Reading a nanobody interface through its mutations

The target is a BRCT domain-containing protein from Clostridium thailandense.

Target sequence, possibly one domain of the protein: MRDGSKIKRNYEVDKEKREEDKARLELAKENIIENILENKSIVFTGDTLKSRVEMSELAIKYGGIVKSSVSKKTDILVVGENPGGKLSKAQELGIEILSEDEFLKLINRS

Starting nanobody, numbered sequentially rather than by an antibody scheme: QVQLVESGGGLVQAGDSLTLSCAASGRTSSSPAMGWFRQHPGKEREFVASILWIAGITYYADSVKGRFTISRDDVKNMVYLQMNSLKPEDTAVYYCAAGIIIGGSFRESDVDYWGQGTQVTVSS

The two are predicted to dock like this:
């Protein structure tokens, strides 16, 4: 029989992490470093070396708008390892596709 | 669909410069990468240069690095290939290409649309 207190404890830790991530991304919106991405709509897919919250924070700090789904309004899809159906959707719609390294080069300008 | 029209080809001497242009028409947002391939007589097309439209990231074949520059004008919907220090080995039909690249160089299998080609001849 599983210990219900362990299950409840893990749920509360996961919820707290999600709230911290949300707060981190909201703070990034108030701390734009440079508007390189010019409000372009960015979607991430697959496993990247940087975490999803780190990648999203970078996009926001450099003037991007992060979305969770690919649509005709998406400007850039950033692809990590083992991408799912978002990659196929982006290809169908003609969305510009960048690797993680290409995205980091774009925002670093160096 | 997308229609690609090349111009600017011609006969030049070794050491000369030449600019190729590619006009894209009928485009919406279906082909975010554009580039140039070339085909020597009796050979398969080979990659020359590419550019990602939004990011502006460029890639070049080793044989042209330092001599050729790809650029775009998003207002006129044009892609350019500036070719400097031309060699007889650069003699080929140059094709404008549009398609989708997932990291790295533009492969022929990535191309969705081809232009008709423009001849560049470099005499020694």
């Amino acid at each position: 029989m599983r210990d219900g207190s362990k299950i409840k404890r893990n749920y509360e830790v996961d919820k707290e992490k999600r709230e911290e991530d949300k707060a981190r991304l909201e703070l990034a919106k108030e701390n734009i470093i440079e508007n390189i991405l010019e409000n372009k709509s960015i979607v991430f897919t697959g496993d990247t070396l940087k975490s999803r919250v780190e990648m999203s924070e970078l996009a926001i700090k450099y003037g991007g708008i992060v979305k969770s789904s690919v649509s005709k309004k998406t400007d850039i899809l950033v692809v990590g390892e083992n991408p799912g159906g978002k990659l196929s959707k982006a290809q169908e719609l003609g969305i510009e596709i960048l690797s993680e390294d290409e995205f980091l080069k774009l925002i670093n300008r160096s | 669909q997308v229609q690609l029209v090349e111009s600017g080809g011609g006969l030049v001497q070794a050491g000369d410069s030449l600019t190729l242009s590619c006009a894209a028409s009928g485009r919406t947002s279906s082909s975010p990468a554009m580039g140039w391939f070339r085909q020597h007589p009796g050979k398969e097309r080979e990659f020359v240069a590419s550019i990602l439209w939004i990011a502006g990231i460029t890639y070049y074949a080793d044989s042209v690095k330092g001599r050729f520059t790809i650029s775009r004008d998003d207002v006129k919907n044009m892609v350019y290939l500036q070719m400097n220090s031309l060699k007889p080995e650069d003699t080929a039909v140059y094709y404008c290409a549009a398609g989708i690249i997932i990291g790295g160089s533009f492969r022929e299998s990535d191309v969705d649309y081809w232009g008709q080609g423009t001849q560049v001849t470099v005499s020694s």

All structures and outcomes here are computed predictions about the binding interface, not measurements.

Q: The binder's W53, in CDR2, makes a backbone hydrogen bond to E96, on a target strand. Does W53L undermine what the starting design, our first reference, does well?

A: Yes, predicted binding is weaker, and the mutation is dropped. The variant cannot be placed reliably on the target. Leucine offers the same backbone, so the old contact does not explain the loss.

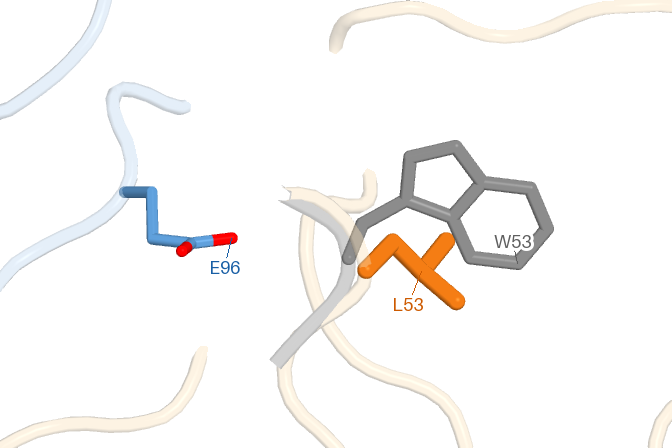
W53L beside the target's E96, with the old side chain gray, the new one orange and target residues blue. Dashes in these pictures mark polar contacts in a single prediction; some don't hold up in repeat predictions, and the text doesn't count them.

Q: In CDR2, L52 grazes the target's E96, I97, L98 and E102, while I57 rests against E102. Is the L52H/I57N variant a stronger binder?

A: No, it is predicted to be far weaker, with no dependable pose, and is discarded. Both mutations make hydrophobic positions more polar, but their effects cannot be separated.

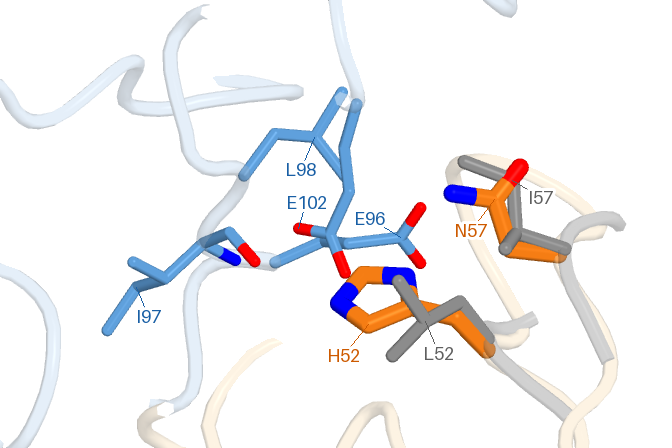
L52H/I57N laid onto the earlier pose, with the target's E96, I97, L98 and E102.

Q: In CDR1, S29 brushes the target's G94, and S30 brushes L93 and G94. Does S29G/S30R favour binding or disfavour it?

A: It favours predicted binding and becomes the reference. Neither new residue keeps a steady hold on the target, so the contacts leave the gain unexplained, and neither mutation can be credited alone.

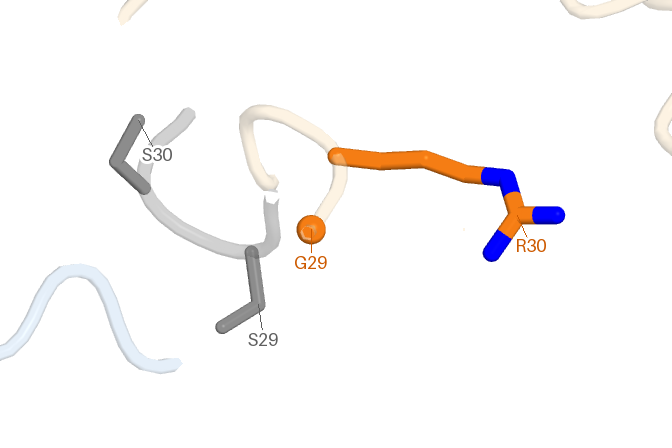
S29G/S30R, with the old binder laid onto the new pose and no target residue near enough to draw.

Q: P32, in CDR1, lies against the target's G94, I95 and E96, and G103, in CDR3, skims E102. Does P32D/G103A undercut the reference?

A: Yes, predicted binding falls sharply and the pose becomes uncertain, so the reference stays. Aspartate may be repelled by the target's E96, or alanine may restrict a loop that needs glycine's flexibility.

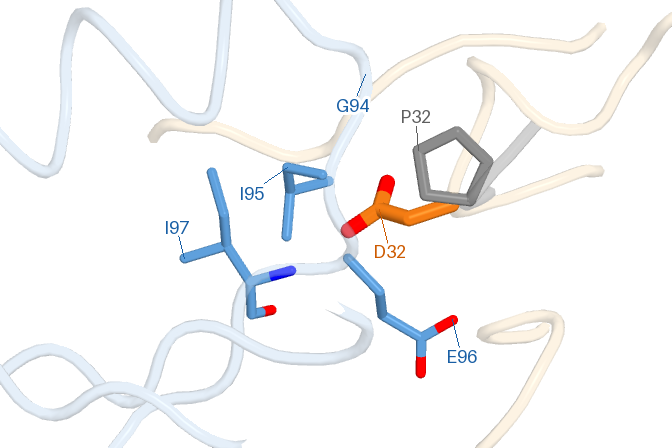
P32D laid onto the earlier pose, with the target's G94, I95, E96 and I97.

Q: In CDR2, A55 makes a backbone hydrogen bond to the target's E96 and nestles against L98 and L106, while I57 contacts E102. Does A55Q/I57N bind more strongly?

A: No, it is modelled as far weaker, without a trustworthy pose, and is set aside. Glutamine may be too large and polar beside those leucines. However, I57N has now featured in two large losses and could be responsible instead.

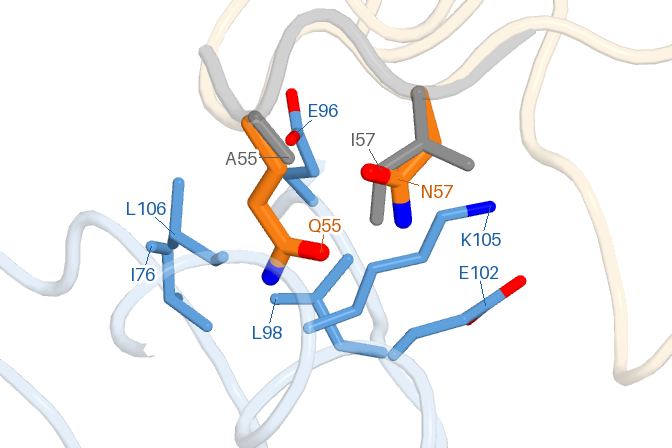
A55Q/I57N laid onto the earlier pose, with target residues including E96, L98, E102 and L106.

Q: The binder's I102, in CDR3, touches the target's helical L87 and Q91 and the strand residue I97. Does I102V help or hinder binding?

A: It helps, by prediction, and joins the reference. Valine still meets L87 and I97, though not Q91 in this model. It is similarly hydrophobic and branched but one carbon smaller, so it may fit more easily.

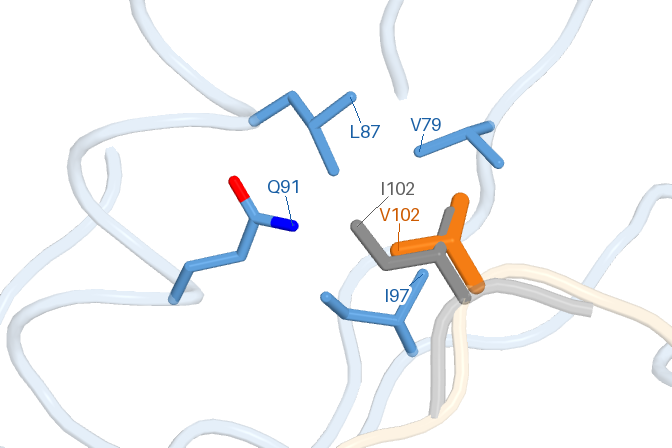
I102V with the target's V79, L87, Q91 and I97.

Q: The binder's P32 sits where the target's G94 and I95 lead into the strand at E96. Does P32R undermine the reference?

A: Yes, it weakens predicted binding and is not kept. Arginine finds no lasting contact, although the binder's S31 now hydrogen-bonds to the G94 backbone and touches I95 and E96. With both charged replacements appearing in weaker designs, proline's compact, rigid ring probably matters more than charge.

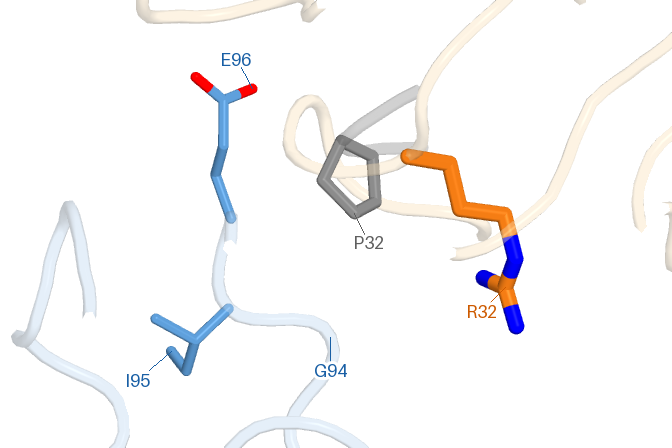
P32R with the target's G94, I95 and E96.

Q: The binder's L52 makes only glancing contact with the target's E96, I97, L98 and E102. Is L52K a stronger binder?

A: Yes, it is predicted to be stronger and becomes the reference. Lysine lies along E96 and E102, hydrogen-bonds to the I97 backbone and forms a salt bridge with E102, although the binder's V102 loses touch with I97. A long, positively tipped side chain seems well suited to this acidic patch.

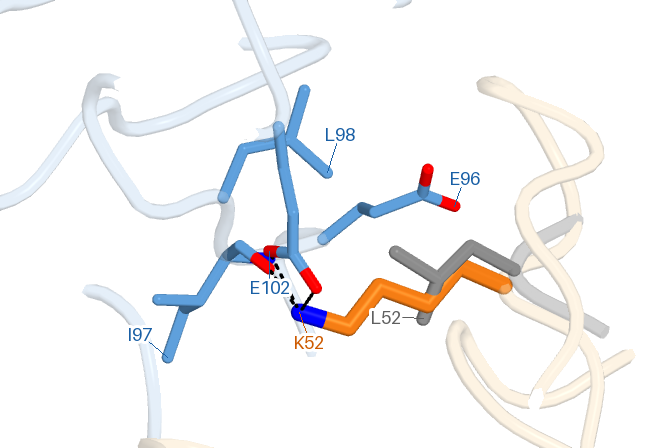
L52K with the target's E96, I97, L98 and E102.

Q: K52 now links the binder to the target's E96, I97 and E102. Does K52N favour binding or disfavour it?

A: It strongly disfavours predicted binding, so lysine stays. Asparagine only grazes E96, I97 and L98, the pose shifts, and the binder's V102 loses a contact with Q91. Short and neutral, asparagine cannot replace the salt bridge, which suggests that polarity alone is not enough.

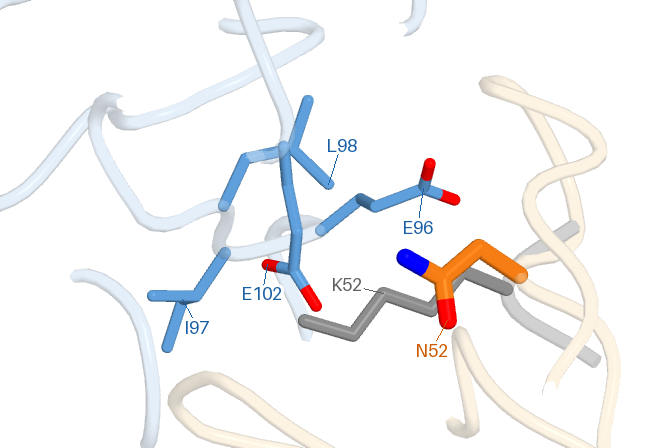
K52N with the target's E96, I97, L98 and E102.

Q: In CDR2, W53 bonds through its backbone to the target's E96, and Y59 hydrogen-bonds to E102. Does W53L/Y59G undermine the reference?

A: No, it keeps pace in the prediction, and the reference is unchanged. L53 retains the backbone bond, while G59 has no steady partner. The binder's K52 and I57 gain contact with L98, as K52 loses its packing against E102 and I54 loses D75. Neither aromatic ring appears essential here.

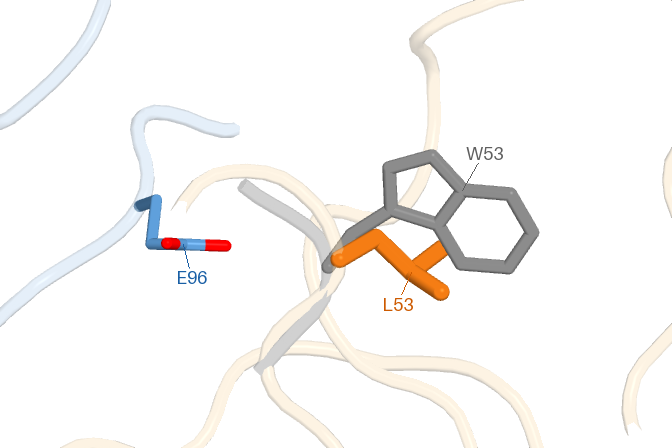
W53L with the target's E96.

Q: I54, in CDR2, fits against the target's K40, D75, I76 and E96, with a backbone hydrogen bond to E96. Y59 bonds to E102. Is I54M/Y59E a stronger binder?

A: No, it is computed to be weaker and is dropped. Methionine preserves isoleucine's contacts, and K52 packs against L98 in place of E102. E59 brings a negative charge close to the target's E102, making repulsion the likelier cause, though methionine may contribute.

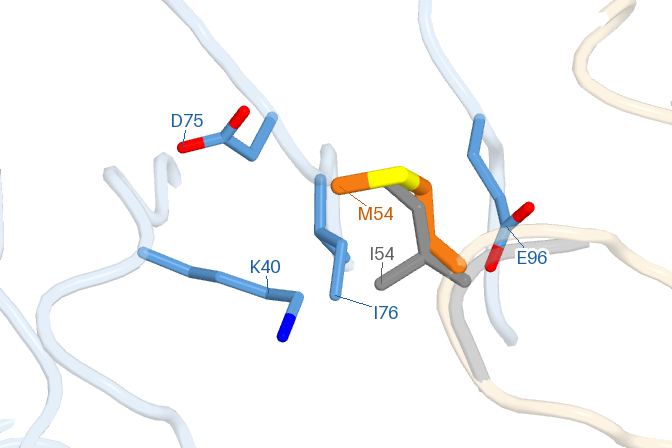
I54M with the target's K40, D75, I76 and E96.

Q: W53 still makes its backbone bond to the target's E96, but the binder has changed since the first round. Does W53L alone now favour binding or disfavour it?

A: Neither, the prediction suggests, and tryptophan stays. The bond survives and I57 gains L98, while the packing of K52 against E102 and I54 against D75 is lost. The mutations adopted since the first round may steady the interface enough to tolerate leucine.

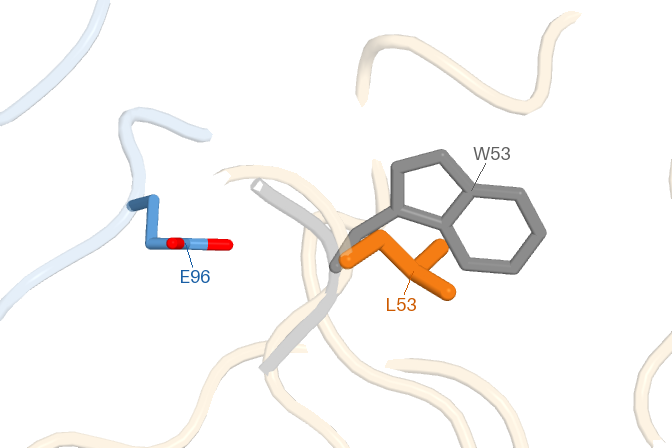
W53L with the target's E96.

Q: The binder's I54 engages the target's K40, D75 and I76 as well as E96, its backbone's bonding partner. Does I54P erode what the reference does well?

A: Yes, the predicted loss is large, no convincing pose emerges, and isoleucine stays. Proline lacks a backbone NH and restricts the chain's shape, so it may disrupt CDR2's hydrogen bonding along the target strand.

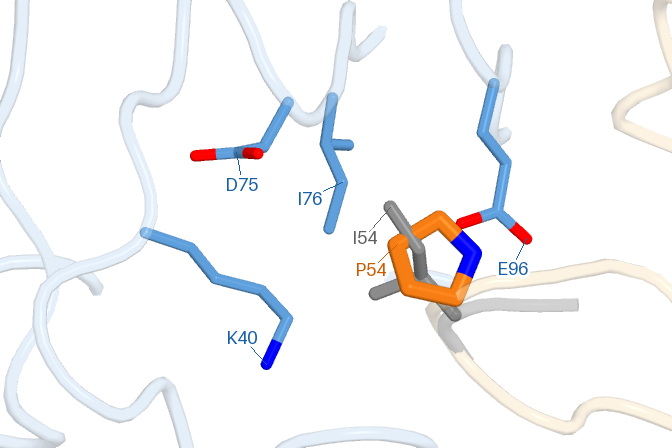
I54P with the target's K40, D75, I76 and E96.

Q: The binder's Y59 offers a hydrogen bond to the target's helical E102. Is Y59G, on its own, a stronger binder?

A: No, it is expected to bind about as well, and the reference stands. Glycine makes no steady contact, and K52's packing moves from E102 to L98. Tyrosine's bond seems dispensable, perhaps because K52 already pairs with that glutamate.

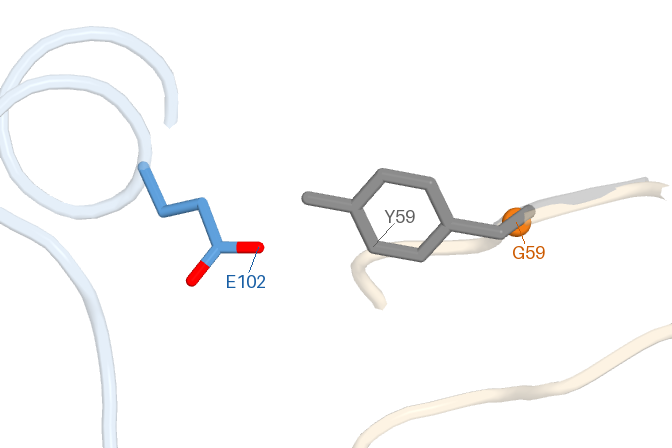
Y59G with the target's E102.

Q: Y59Q replaces the same hydrogen-bonding tyrosine beside the target's E102 with a flexible amide. Does it favour binding or disfavour it?

A: Neither, according to the model, so it is not adopted. Glutamine could form a hydrogen bond but settles on no partner, and K52 again packs against L98 instead of E102. This position probably contributes little.

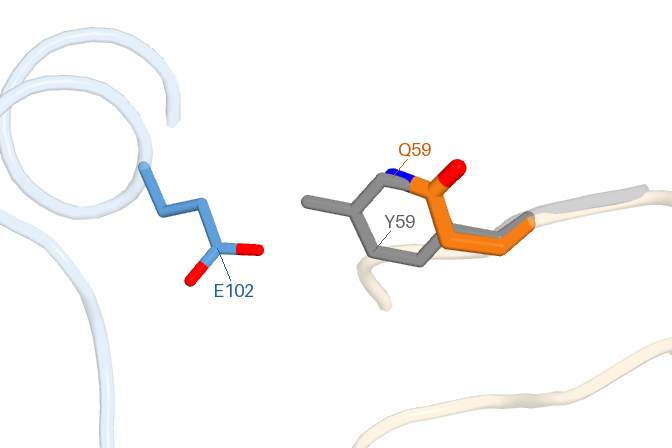
Y59Q with the target's E102.

Q: The binder's I54 combines a backbone bond to the target's E96 with packing against K40, D75, I76 and E96. Does I54H undermine the reference?

A: Yes, predicted binding is much weaker, and the mutation is rejected. Histidine keeps the backbone bond and the contact with E96 but loses K40, D75 and I76. The bond alone seems insufficient: a flat, polar ring apparently cannot fill the site as an aliphatic side chain does.

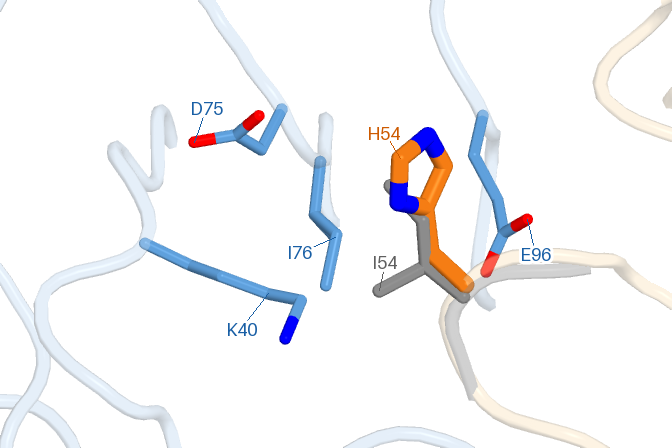
I54H with the target's K40, D75, I76 and E96.

Q: The binder's K52 touches the target's E96, bonds to the I97 backbone and forms a salt bridge with E102. Is K52R a stronger binder?

A: No, predicted binding is about equal, and lysine is retained. Arginine keeps the hydrogen bond and salt bridge and lies against E96 and L98. The binder's I57 gains L98, G104 adds a backbone bond to E102, and V102 loses Q91. Reach and positive charge appear to be the shared requirement.

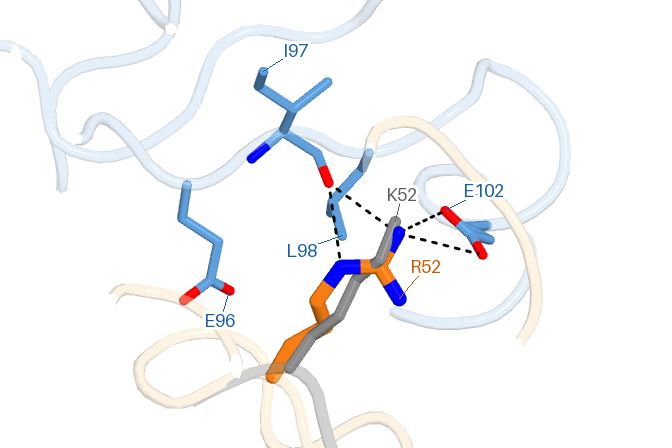
K52R with the target's E96, I97, L98 and E102.

Q: Y59K puts a positive charge where the binder's tyrosine hydrogen-bonds to the target's E102. Does it help or hinder binding?

A: Neither, as far as the prediction shows, so Y59 remains. The new lysine only brushes E102, and K52 once more shifts its packing from E102 to L98. An opposite charge seems to help only when it is placed well enough to pair up.

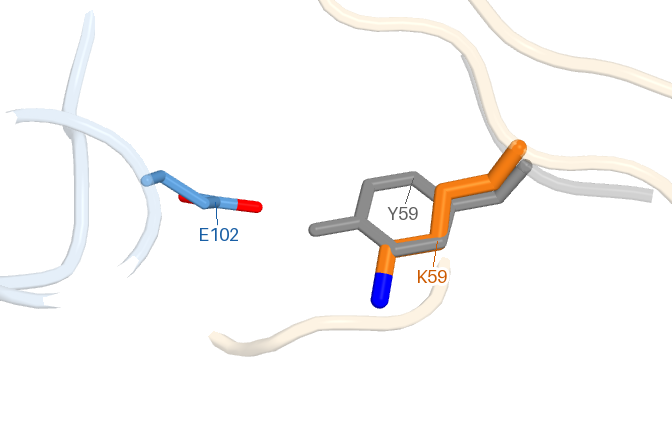
Y59K with the target's E102.

The best design carries S29G/S30R/L52K/I102V. It has a confidently modelled interface and is predicted to bind far better than the starting nanobody.

Final sequence: QVQLVESGGGLVQAGDSLTLSCAASGRTGRSPAMGWFRQHPGKEREFVASIKWIAGITYYADSVKGRFTISRDDVKNMVYLQMNSLKPEDTAVYYCAAGIIVGGSFRESDVDYWGQGTQVTVSS

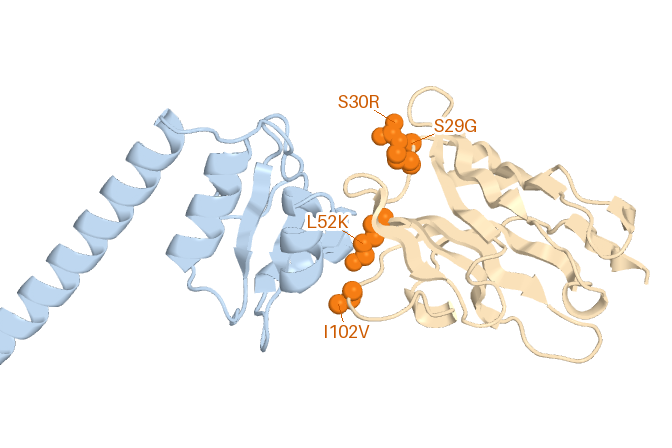
The whole final complex, with the target pale blue, the binder pale orange and side chains that differ from the start as orange spheres.

The predictions favour a binder whose positions 53 to 55 make backbone hydrogen bonds to the target's E96. Position 52 needs a long, positive side chain, lysine or arginine, that reaches both the I97 backbone and E102. Position 54 suits isoleucine, packed against K40, D75 and I76. On either side, the models favour proline at 32 against G94 to E96, and valine at 102 near L87 and Q91, where the untested I100 also makes contact. G29 and R30 help as a pair, for no visible reason.

In the improved binder, position 53 tolerates leucine, and 59 tolerates glycine, glutamine or lysine. The clearest things to avoid are asparagine at 52, proline or histidine at 54, and arginine at 32. Acidic residues at 32 or 59, near the target's glutamates, are also suspect, as are L52H, A55Q, I57N and G103A, though each of these appears only in a paired mutation.